Mutations at the interface of a nanobody and a heme-degrading monooxygenase

The target is the heme-degrading monooxygenase of Halalkalibacterium halodurans. The site spans a helical region, a neighboring strand and the loop that joins them. All structures here are computed, and each mutation's effect is inferred from the predicted interface rather than measured.

Target sequence: MVIVTNTSKITKGNGEKLIERFNKVGKVEFMEGFLGLEVLLTENTKDFDEVTVVTRWNTKDDFKNWTKSSAFRDAHSKREVPEYILENKISFYEVKVVRGPLTAAEAGNDSQAQAQ

Starting nanobody (VHH): QVQLVESGGGLVQAGGSLRLSCAASGLISRIQDMAWFRRAPGKEREFVAAIILEVDITYYADSVKGRFTISRDHAKNTVSLQMNSLRPEDTAVYYCAASRKVLMGFETPPVNYDYWGQGTRVTVSA

Residues are numbered sequentially along each chain, not by an antibody scheme. All mutations are in the binder, which starts with most of its contacts in the CDR3 loop.

1. Y59L, K101Q and V102I alter the starting design. Y59 grazes target T67, K101 lies against target V81 and L86 and hydrogen-bonds to the I85 backbone, and V102 contacts target N88, K89 and I90. With these mutations in place, predicted binding is weaker than for the starting design, which is retained. The modelled pose is too uncertain to show which change is responsible.

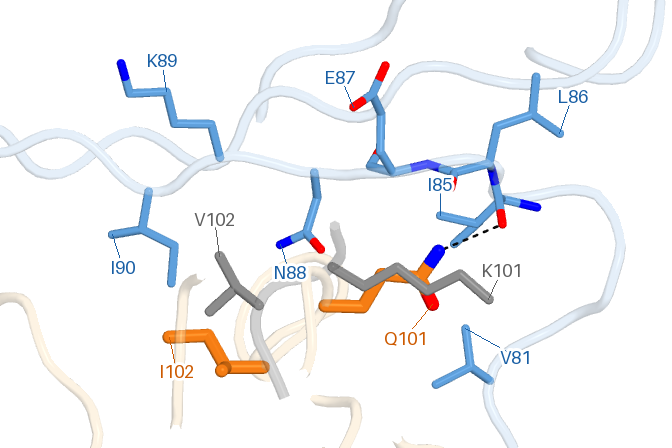
K101Q and V102I are shown near target V81, L86, N88 and I90, with old side chains in gray, new ones in orange and target residues in blue. In every panel, a dashed line is a polar contact in that particular model; the text goes by what most predictions agree on, which may be fewer bonds.

2. V55L, F106W and N112K replace residues that rest on target F92, rest on target R73 and skim target E80 and V81, respectively. Where these mutations are made, predicted affinity is roughly preserved, and the starting design stays. No reliable pose emerges, so neutral changes cannot be told apart from offsetting ones.

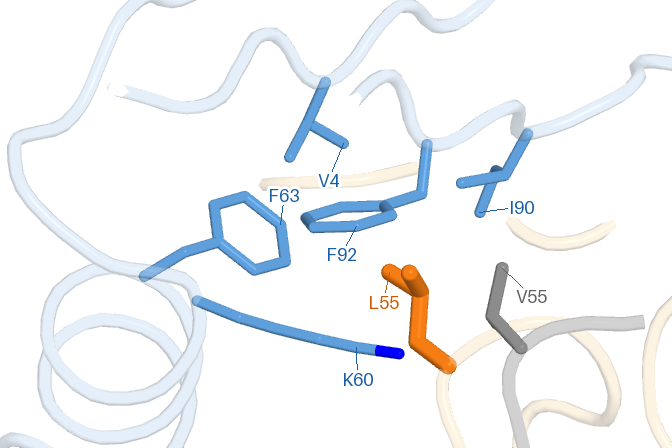
V55L is shown with target F63, I90 and F92.

3. V55I and I57Y enlarge CDR2 side chains that meet target F92 and target F63 and K64, respectively, while K101M removes the charge beside target V81 and L86. The modelled association seems to deteriorate relative to the starting design. The new contacts are unresolved, although tyrosine may be too bulky for the surface that isoleucine covers.

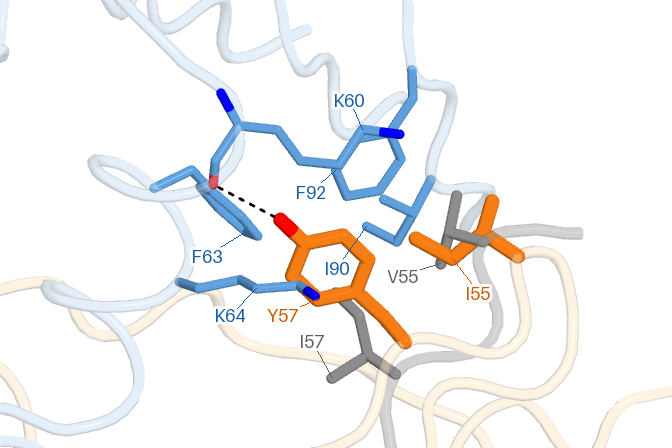
I57Y and V55I are shown with target F63, K64 and F92.

4. R30K, R100V and K101F come next. R30 brushes target E87, R100 shares a backbone hydrogen bond with target N88, and K101 adjoins target V81 and L86. With these in place, computed binding is weaker than for the starting design. The binder cannot be placed with confidence. Valine keeps the backbone groups of R100, so any effect on that bond would probably come through loop shape.

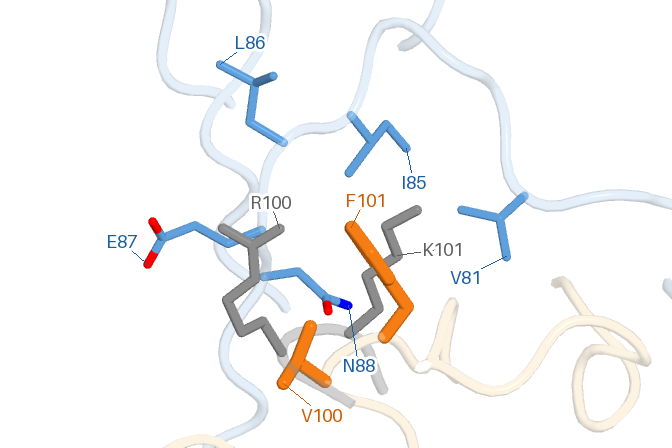
K101F and R100V are shown with target V81, L86 and N88.

5. K101Q, V102M and M104Q change the CDR3 stretch that runs from target V81 along the strand to target I90, where M104 also meets target F72. Predicted affinity slips below that of the starting design. There is no dependable pose, but a polar amide would plausibly suit the nonpolar target F72 and I90 less well than methionine does.

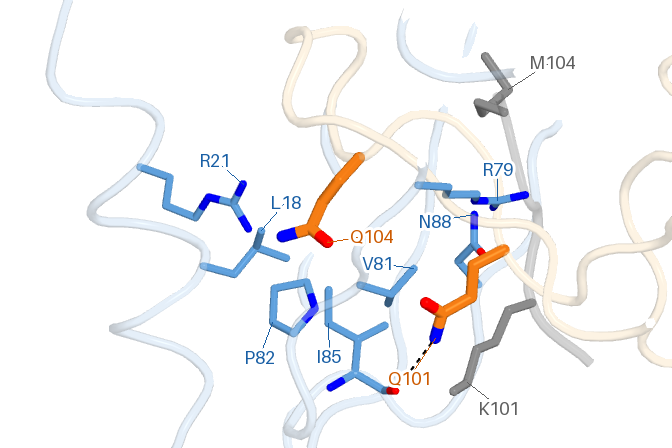
K101Q and M104Q are shown with target R21, V81, I85 and N88.

6. I57Y, R100W and V102Q replace the isoleucine on target F63 and K64 and both residues whose backbones bond to target N88. The modelled association seems to deteriorate, leaving the starting design as the best design so far. The geometry is uncertain. Added aromatic bulk could contribute, as could the loss of valine, which favors an extended backbone suited to pairing with a strand.

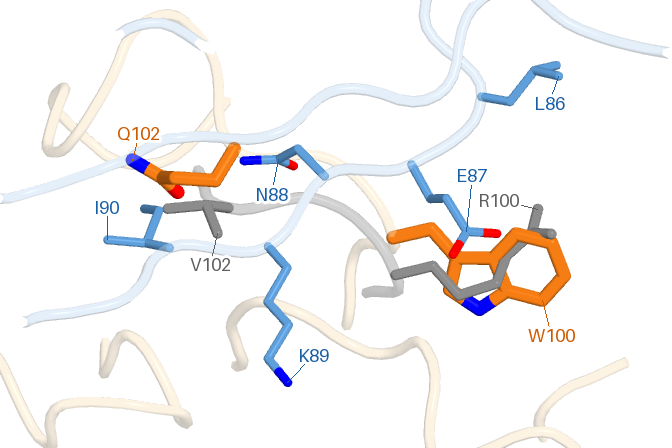
V102Q and R100W are shown with target N88, K89 and I90.

7. K101F, F106Y and P109N replace the lysine on target V81 and L86, the phenylalanine on target R73 and the proline on target R79 and E80. With these in place, predicted binding is far stronger than for the starting design, and all three are carried forward. F101 covers target V81 and I85 through N88. Y106 lies along target H76 and R79 through P82 and hydrogen-bonds to target R21, while N109 bonds to the backbone of target K78. Binder R100 loses its bond to target N88, and binder Q32 gains one. A closer fit of CDR3 around the target loop probably explains the gain. K101F also appears in the unsuccessful trial 4, so it cannot be credited alone.

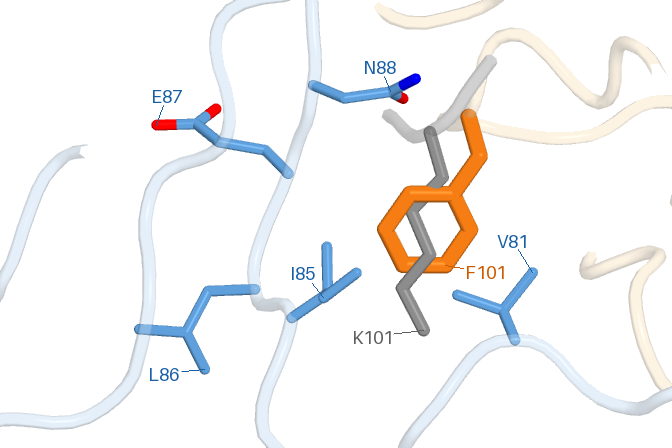
K101F is shown with target V81 and I85 through N88.

8. D56G, F101H and M104L alter this new design. D56 has no stable contact, F101 spans the target V81 and L86 patch, and M104 now touches target F63, T67, F72 and I90. Computed affinity is approximately preserved, and the mutations are not kept. H101 retains much of the packing and bonds to the backbones of target I85 and L86, while L104 loses target F63. Binder Q32 and Y106 lose their bonds to target N88 and R21, so gains and losses may cancel.

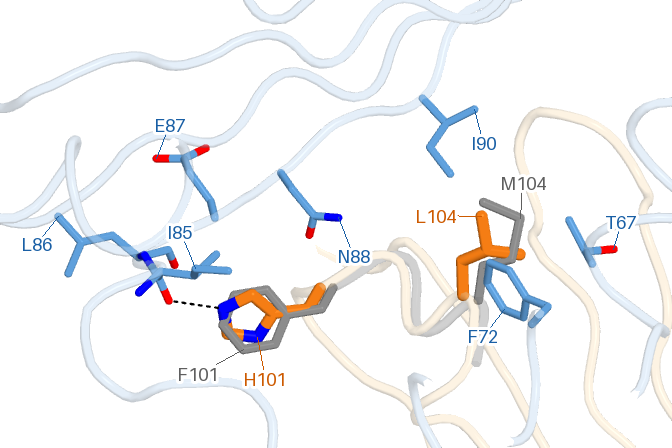
F101H and M104L are shown with target F72, I85, L86 and I90.

9. F101R, G105P and N112K replace the ring on target V81 and L86, a glycine lightly touching target F72, H76 and S77, and an asparagine now bonded to the backbones of target R79 and V81. The predicted association seems to deteriorate sharply against the best design so far. No trustworthy pose results. Proline may distort CDR3, and the long cationic side chains may fit poorly where phenylalanine and asparagine sit.

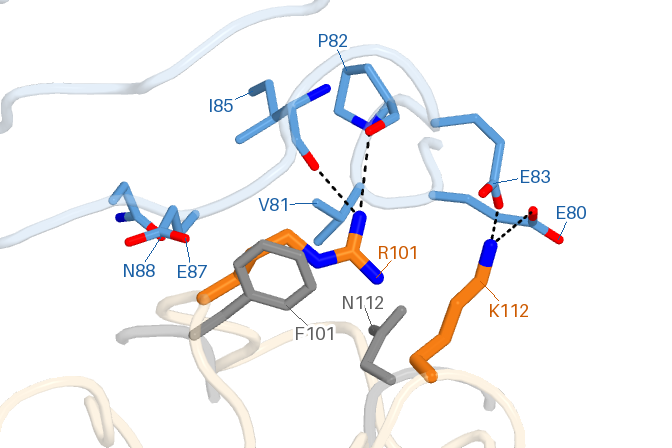
F101R and N112K are shown with target E80, V81, I85 and E87.

10. V102L, G105L and N112W add bulk in place of the valine on target N88 and I90, the glycine near target H76 and the asparagine bonded to the target loop. With these in place, expected binding is far weaker than for the best design so far. The contacts cannot be assigned, but crowding and loss of the asparagine amide are plausible causes.

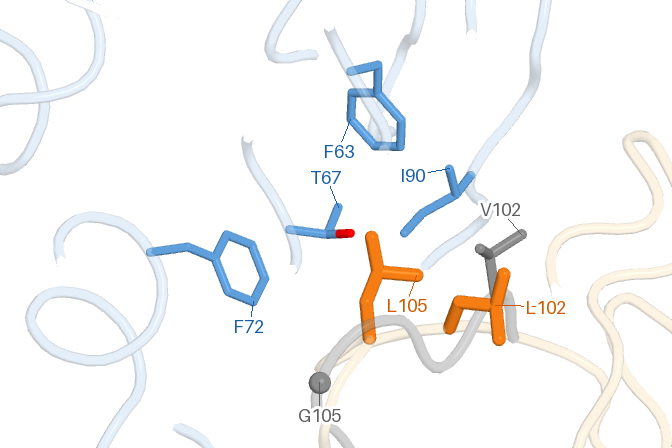
G105L and V102L are shown with target F63, T67, F72 and I90, with the old binder laid onto the new pose.

11. E107W, N109Y and N112Y substitute aromatics for a glutamate salt-bridged to target R73 and for asparagines bonded to the target backbone at K78, R79 and V81. Predicted affinity falls steeply, and the trial 7 design stays. Although the pose is unreliable, large rings probably cannot reproduce the close backbone bonding of short amides.

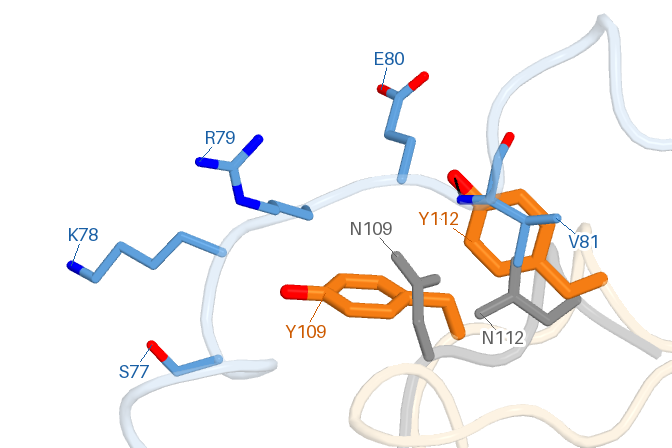
N112Y and N109Y are shown with target S77 through V81.

12. F101K restores lysine on the target V81 patch, M104F changes the residue on target F72 and I90, and T108S trims a threonine bonded to the backbone of target K78. The modelled association seems to deteriorate relative to the best design so far. F104 keeps the methionine's packing partners and adds a backbone bond to target H76. However, K101 lacks the packing on target E87 and N88, S108 only grazes target R79, and binder Q32 loses its bond to target N88. These losses may outweigh the added bond.

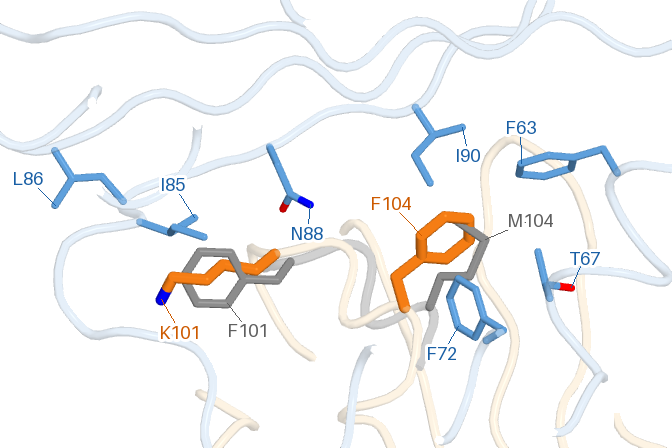
M104F and F101K are shown with target F63, F72, L86 and I90.

13. M104L, E107Y and T108D replace the methionine on target F63, T67, F72 and I90, the glutamate paired with target R73 and the threonine bonded to target K78. With these in place, predicted binding is stronger than for the best design so far, and all are carried forward. L104 keeps only target F72 and I90, and Y107 makes no lasting contact. D108 forms a salt bridge with target R79, whose backbone also gains a bond from binder N109. A firmer hold on this arginine is a likely reason, although no mutation is tested alone.

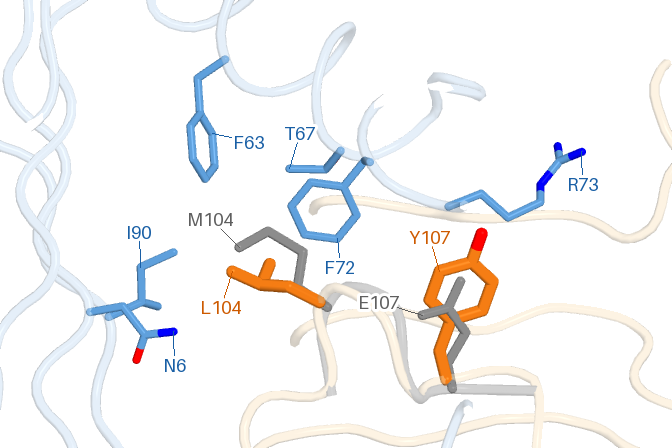
M104L and E107Y are shown with target F72, R73 and I90.

14. Q32R, D33T and P110G replace a glutamine bonded to the backbone of target N88 and two residues without stable target contacts. Predicted affinity climbs above that of the best design so far, and the mutations are kept. R32 only skims target N88, and T33 and G110 make no steady contact, so the mutated residues' own contacts do not explain the gain. Binder V55 gains packing on target I90 and binder V102 on target N88, suggesting an indirect adjustment of the loops.

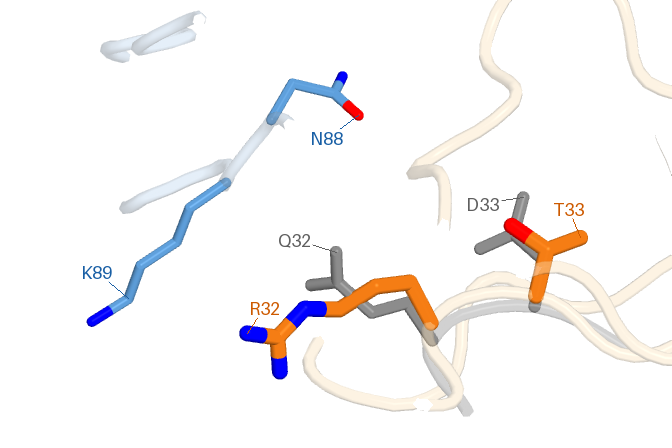
Q32R and D33T are shown with target N88 and K89.

The trial 14 design is the best overall, with a confidently modelled interface and far stronger predicted binding than the start. It carries Q32R, D33T, K101F, M104L, F106Y, E107Y, T108D, P109N and P110G.

Final sequence: QVQLVESGGGLVQAGGSLRLSCAASGLISRIRTMAWFRRAPGKEREFVAAIILEVDITYYADSVKGRFTISRDHAKNTVSLQMNSLRPEDTAVYYCAASRFVLLGYYDNGVNYDYWGQGTRVTVSA

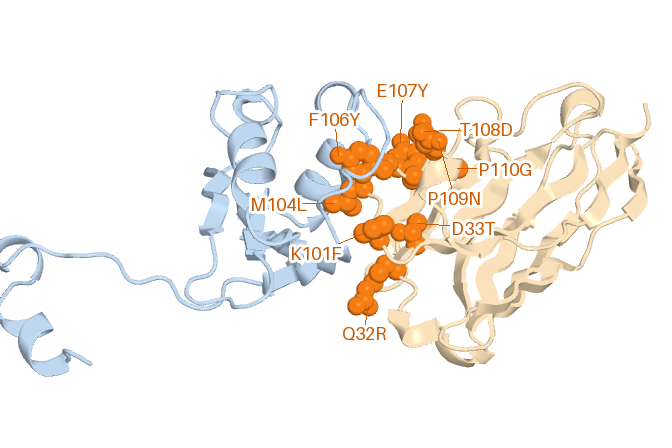
The final complex is shown with the target in pale blue, the binder in pale orange and side chains that differ from the start as orange spheres.

Because mutations always come in groups, the preferences at single positions are inferences. Along the target's strand and helices, the predictions favor nonpolar packing: a ring at binder 101 over target V81, I85 and L86, valine at 102 against target N88 and I90, and leucine or methionine at 104 on target F72 and I90. Binder V55, I57 and Y59 extend this coverage to target F92, F63 and T67.

Around the target loop, the predictions favor tyrosine at binder 106 along target H76 and R79 through P82, asparagines at 109 and 112 for bonding to the target backbone, and aspartate at 108, which pairs with target R73 and R79 in the final model. They disfavor combinations that enlarge binder I57 or V102, replace R100 or G105, put glutamine at 104, or exchange the backbone-bonding asparagines for bulky side chains.